Biochemist: The target is the calponin-homology domain of human Hook homolog 1: LPLCDSLMIWLQTFNTASPCQDVKQLTSGVAMAQVLHQIDAAWFNESWLSRIKEDVGDNWRIKASNVKKVLQGIMSYYHEFLGQQISEALIPDLNQITECSDPVELGRLLQLILGCA

The starting minibinder is: PLRYEGTGFVFDPDRPGQAFEALHLLLEALTEARREHPGVSAAEFRAFQREVFRELGLDRVFPDPDDGFADFFAFFRAQQ

Predicted starting complex, target first:
Amino acid sequence: LPLCDSLMIWLQTFNTASPCQDVKQLTSGVAMAQVLHQIDAAWFNESWLSRIKEDVGDNWRIKASNVKKVLQGIMSYYHEFLGQQISEALIPDLNQITECSDPVELGRLLQLILGCA
Amino acid sequence: PLRYEGTGFVFDPDRPGQAFEALHLLLEALTEARREHPGVSAAEFRAFQREVFRELGLDRVFPDPDDGFADFFAFFRAQQ
Repeated sequence: LPLCDSLMIWLQTFNTASPCQDVKQLTSGVAMAQVLHQIDAAWFNESWLSRIKEDVGDNWRIKASNVKKVLQGIMSYYHEFLGQQISEALIPDLNQITECSDPVELGRLLQLILGCA
Repeated sequence: PLRYEGTGFVFDPDRPGQAFEALHLLLEALTEARREHPGVSAAEFRAFQREVFRELGLDRVFPDPDDGFADFFAFFRAQQ
């Protein structure tokens, strides 16, 4: 089973309002933000979640903005709350996620979300 | 309380495919724990995650006491 698929199955246990059944559905960043909110609502709070635009359709630039905010939130969480610095090797290429729906780079982002759990 | 029943797998970084197998076993345990125990606190879930990490033998190779997950994931990415 490909790693991205295993991480998506794990992500689906959070029962988000936004769909997360395949790679393309996740590229909006909305479901990932909702999972982070469920992991730690005090840190990934309603104000943080409100910055993620819903109903983005096929607009990859809005998707890129959302996914960047998700990554920035994760990096800040590691640094400020967990006391850890994310190595550069673990930082995914967000353009590959949002422009190309690349499952390898999405999987790398999902690994970072797993680390917040 | 959450407890991990190990499968006998112990991570060996010198054998091919070990990083993939370890990560899949970890994800299976975490997925099952969340499905079976949806009300578990974040702190208890993190303690369970550390237990699984240790039972898989990952803590011997990635011994950082704060969180060996980042080291394991960096190792996993280097295998790609």

All structures and outcomes here are predictions, with no binding measured.

What does L30F do to the binder, whose L30 rests against target L114?

Structural biologist: The modelled interface deteriorates. No reliable pose emerges, though the ring may be too bulky here. The start remains the working design.

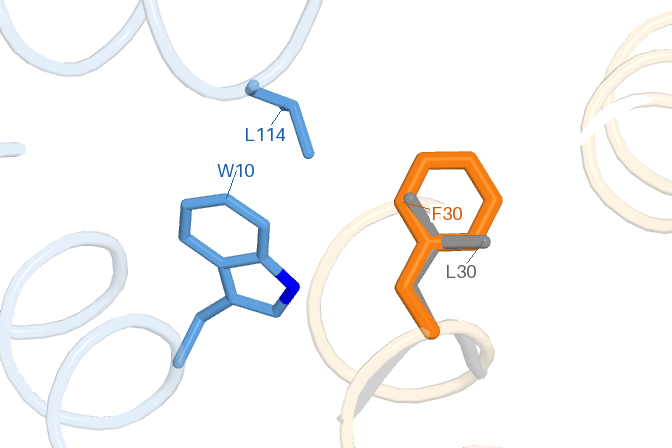
L30F overlaid on the earlier pose, with the old side chain gray, the new orange, and target W10 and L114 blue. Each close-up shows one of several predicted models, with close polar atoms joined by dashes; the text goes by what most predictions agree on, which may be fewer bonds.

Biochemist: Binder F76 lies against target L3. What about F76V?

Structural biologist: It makes the modelled interface deteriorate. The mutant's placement is uncertain, but valine is probably too short to cover L3.

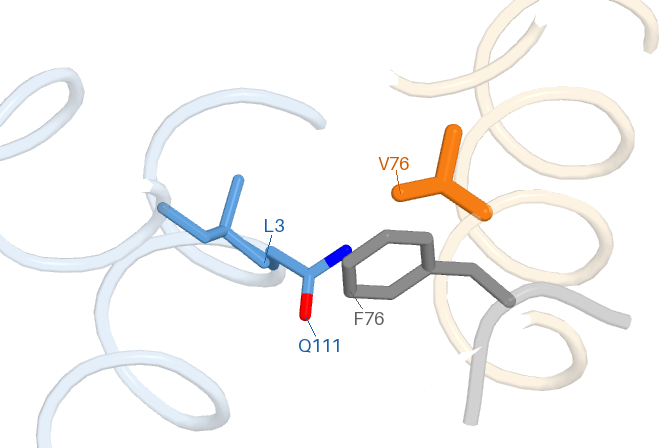
F76V beside target L3 and Q111.

Biochemist: And A42R, where the alanine only grazes target I39?

Structural biologist: The modelled interface improves greatly. R42 forms a salt bridge with target D40 and takes over binder R46's hydrogen bonds to target Y77 and the C116 backbone. Its reach and positive charge likely suit this acidic site. This becomes the working design.

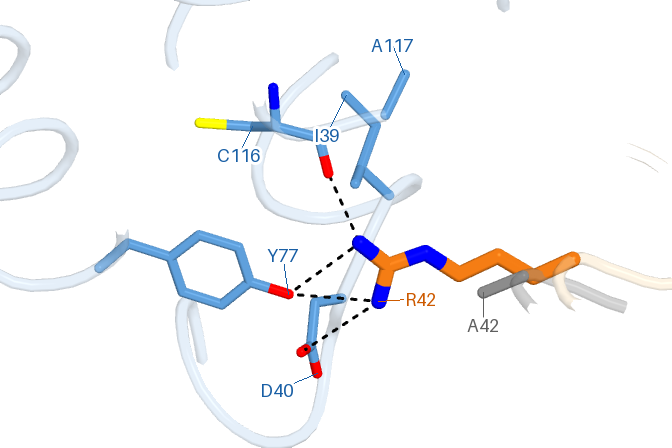
A42R with target D40, Y77 and C116.

Biochemist: Binder R46 still hydrogen-bonds to the target's A117 backbone. How does R46L fare?

Structural biologist: The modelled interface deteriorates sharply. Leucine hardly reaches A117, and its side chain cannot hydrogen-bond. Binder R42 gains a bond to the target's I39 backbone, apparently too little to compensate.

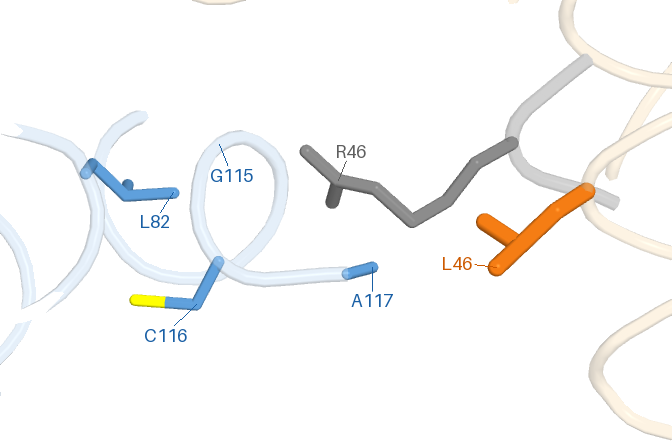
R46L near target C116 and A117.

Biochemist: Take R34L, F73Y and R77W together. On the target, R34 hydrogen-bonds to T13 and touches F14, F73 contacts L90, Q111 and L114, and R77 bonds to the A89 and L90 backbones beside R108.

Structural biologist: A large deterioration of the modelled interface follows, with no dependable pose. Losing the arginines' hydrogen bonds could contribute, but no single mutation can be blamed.

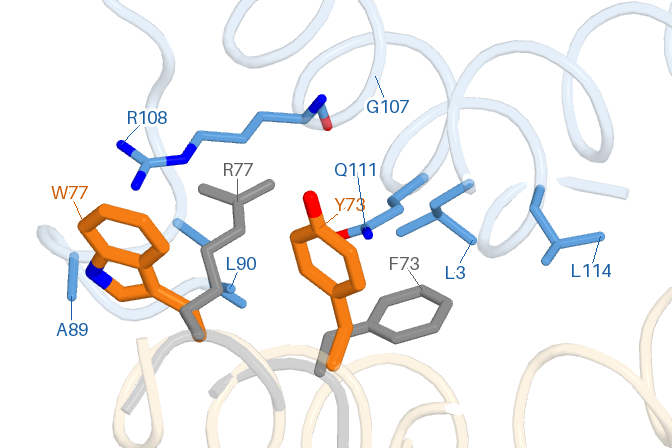
R77W and F73Y overlaid on the earlier pose, near target L90, R108 and Q111.

Biochemist: Binder L27 nestles among target S6, L7, W10 and L114. What happens with L27T?

Structural biologist: The modelled interface deteriorates severely. The binder cannot be placed with confidence; threonine is presumably too small and polar for this mostly hydrophobic patch.

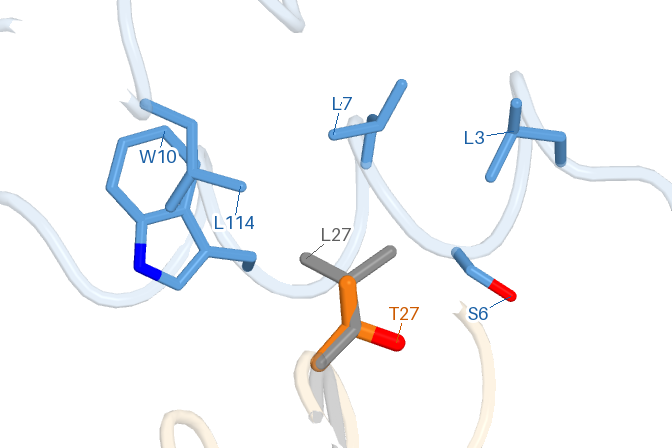
L27T overlaid on the earlier pose, among target S6, L7, W10 and L114.

Biochemist: What of Q49R with F69L? Q49 brushes target L114 and A117, while F69 has no consistent partner.

Structural biologist: Together they improve the modelled interface, and both join the working design. R49 hydrogen-bonds to the target's L114 and A117 backbones, and L69 skims target G115. Binder F20 picks up target L3, while binder L27 leaves L114. Arginine reaching backbone oxygens is a plausible cause, though its effect isn't isolated.

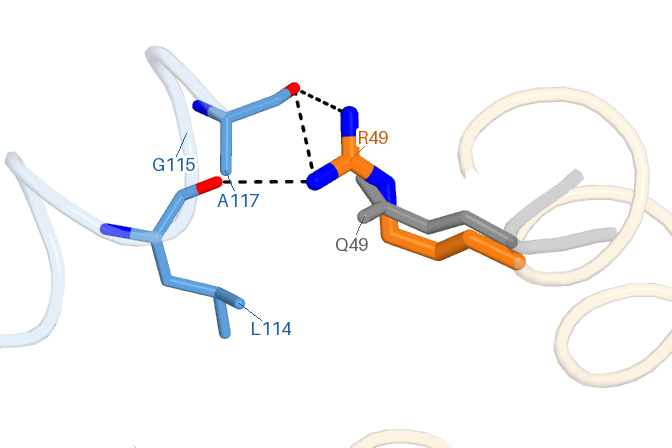
Q49R with target L114, G115 and A117.

Biochemist: How about R46F, F73M and F76H? R46 bonds to the target's A117 backbone, F73 meets target L90, Q111 and L114, and F76 covers target L3.

Structural biologist: The modelled interface deteriorates greatly. F46 touches A117 without the hydrogen bond, M73 keeps only Q111, and H76 stays on L3, which binder F20 loses. Polar and hydrophobic losses probably add up.

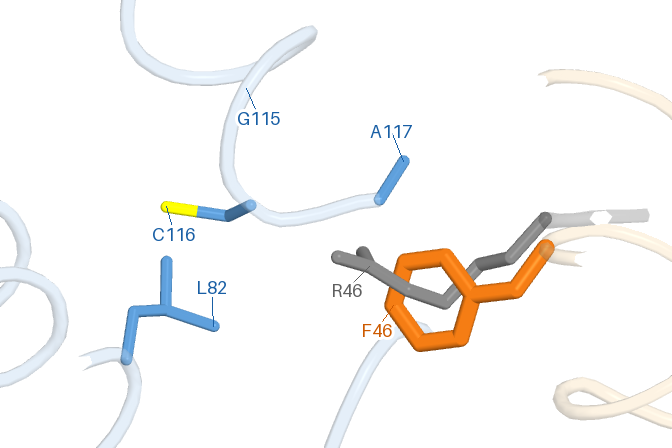
R46F near target C116 and A117.

Biochemist: And F20Y, R34E and A70E? F20 touches target L3, R34 hydrogen-bonds to target T13 beside F14, and A70 grazes target Q84 and L90.

Structural biologist: This mutant's modelled interface deteriorates steeply. There is no trustworthy pose to explain it, although glutamate cannot donate hydrogen bonds as R34 does, which may matter.

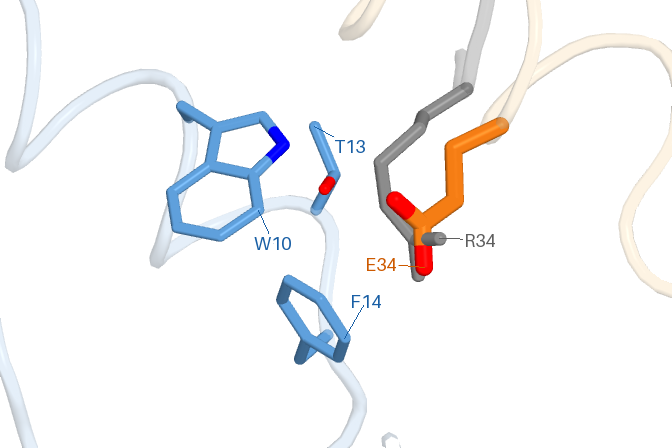
R34E overlaid on the earlier pose's target residues W10, T13 and F14.

Biochemist: What do R42A and R49Y do? R42 engages target D40, Y77 and C116, and R49 the target's L114 and A117 backbones.

Structural biologist: They cause a major deterioration of the modelled interface, leaving the pose unresolved. Undoing the helpful A42R likely contributes; tyrosine's share is unknown.

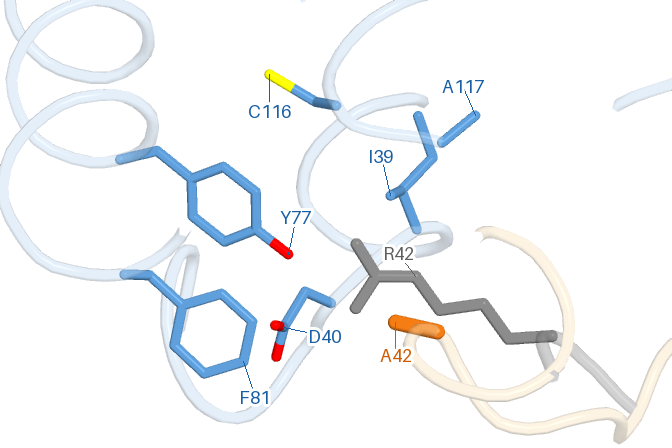
R42A with target D40, Y77 and C116.

Biochemist: Binder L69 just skims target G115. What follows from L69H?

Structural biologist: The modelled interface deteriorates. H69 finds no lasting partner, binder R46 loses its packing against target A117, and binder D66's backbone loses a hydrogen bond to target Q84. The effect may be indirect, through a shift in the binder's third helix.

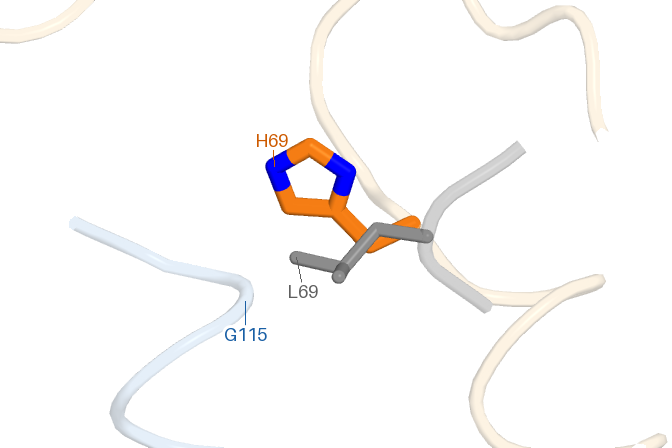
L69H beside target G115.

Biochemist: Consider L58F, D67N and F73L. Loop residue L58 has no regular target contact, D67 now only brushes target Q84, and F73 lies against target L90, Q111 and L114.

Structural biologist: Here the modelled interface deteriorates heavily. F58 stays unengaged and N67 hydrogen-bonds to Q84, but L73 retains only Q111. Losing the ring's broad surface may outweigh that bond, though the mutations can't be separated.

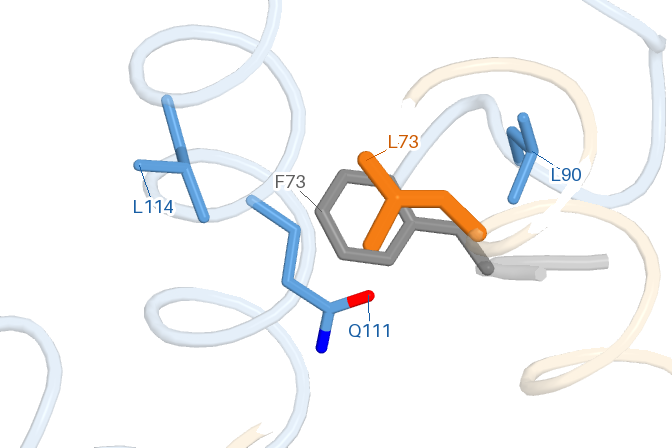
F73L with target L90, Q111 and L114.

Biochemist: Binder R77 sits against target L90 and R108. What does R77N change?

Structural biologist: The modelled interface improves, so the working design takes N77. It still touches R108 and adds a hydrogen bond to target Q111. A neutral amide probably also relieves repulsion between the arginines. Elsewhere, binder L30 regains target L114, and binder F73 loses L90.

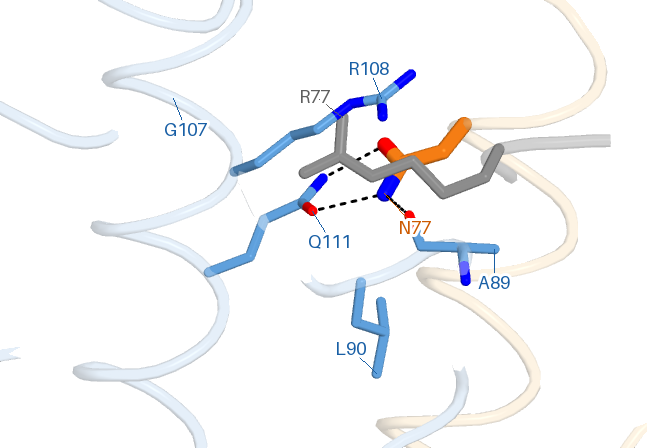
R77N among target L90, R108 and Q111.

Biochemist: And R35H, F73M and N77V? R35 lightly touches target I9 and T13, F73 contacts target Q111 and L114, and N77 bonds to Q111.

Structural biologist: The combination makes the modelled interface deteriorate sharply. H35 rests on T13, and both M73 and V77 reach target L90, but M73 misses L114 and valine cannot hydrogen-bond to Q111. Either loss could matter.

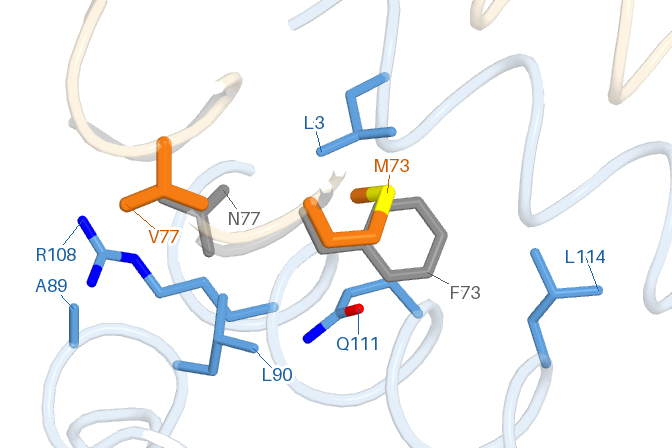
N77V and F73M near target L90, Q111 and L114.

Biochemist: What about R42V alone, at the arginine that bonds to target D40, Y77 and C116?

Structural biologist: The modelled interface deteriorates greatly. Valine merely grazes target I39. Binder R46 resumes its bonds to Y77 and the C116 backbone, but the salt bridge is gone, suggesting that charge pairing is much of R42's value.

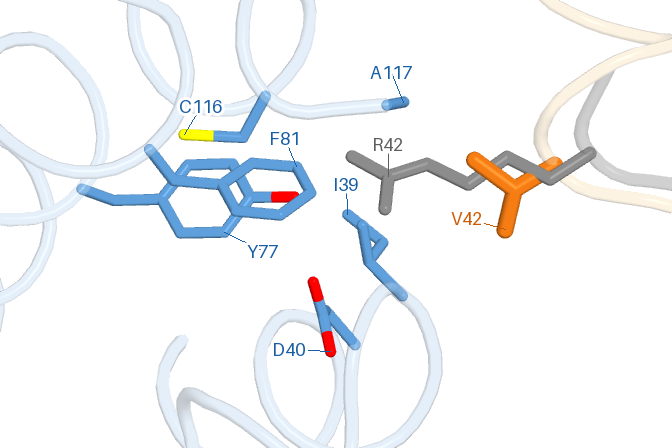
R42V with target I39, D40 and Y77.

Biochemist: How do L23F, D66K and A70L fare? L23 touches target L3, loop residue D66 bonds through its backbone to target Q84, and A70 scarcely reaches target L90.

Structural biologist: The modelled interface improves, and the working design keeps them all. F23 spans target L3 and Q111, K66 adds a hydrogen bond to the target's G83 backbone, and L70 settles against target Y78, Q84, I86 and L90. Binder H24 and D67 gain bonds to target S6 and Q84, respectively. Fuller hydrophobic packing plausibly helps, but the credit belongs to the set.

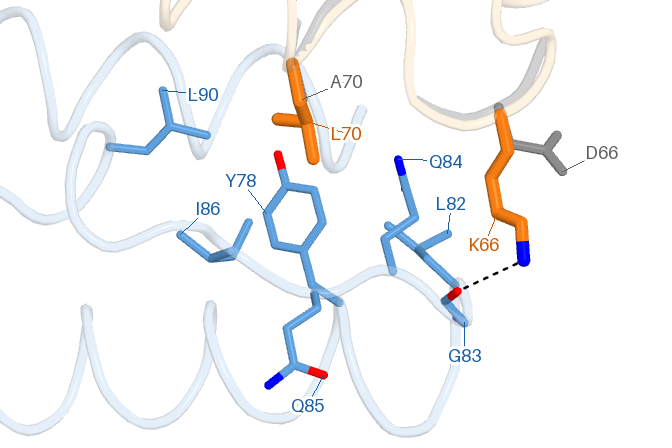
A70L and D66K with target Y78, G83, Q84, I86 and L90.

Biochemist: Which design is best overall?

Structural biologist: That one, whose modelled interface is confident and greatly improved over the start. It carries L23F, A42R, Q49R, D66K, F69L, A70L and R77N: PLRYEGTGFVFDPDRPGQAFEAFHLLLEALTEARREHPGVSRAEFRAFRREVFRELGLDRVFPDPKDGLLDFFAFFNAQQ

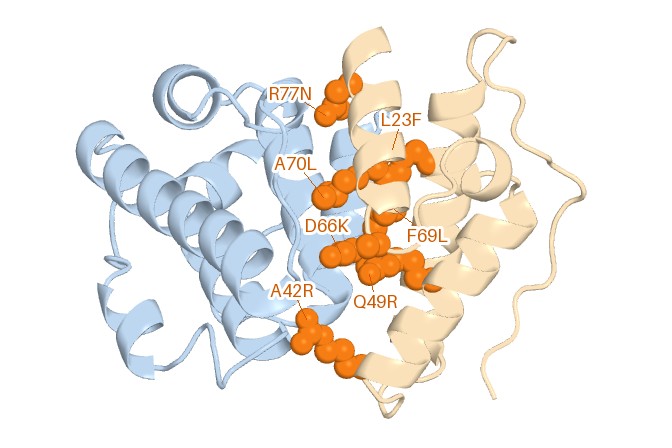
The final complex, with the target pale blue, the binder pale orange, and side chains that differ from the start as orange spheres.

Biochemist: What does this target want from a binder?

Structural biologist: The predictions favor arginines on the binder's second helix: R42 for target D40 and Y77, and R46 and probably R49 for the target backbone around L114 to A117. They also favor well-fitted hydrophobic side chains, with L27 against target L7 and W10, F76 on target L3, and leucine kept at 30 and 69. Beside target R108, neutral, polar N77 is preferred to arginine.

Support for binder F23, R34, K66, L70 and F73 comes only from combined mutations. It suggests aromatic rings near target Q111, hydrogen-bond donors near target T13 and G83, and a hydrophobic side chain by target Y78 and I86. The predictions argue against shrinking binder 27 or 76, putting phenylalanine at 30 or histidine at 69, and trading R42 or R46 for hydrophobic residues.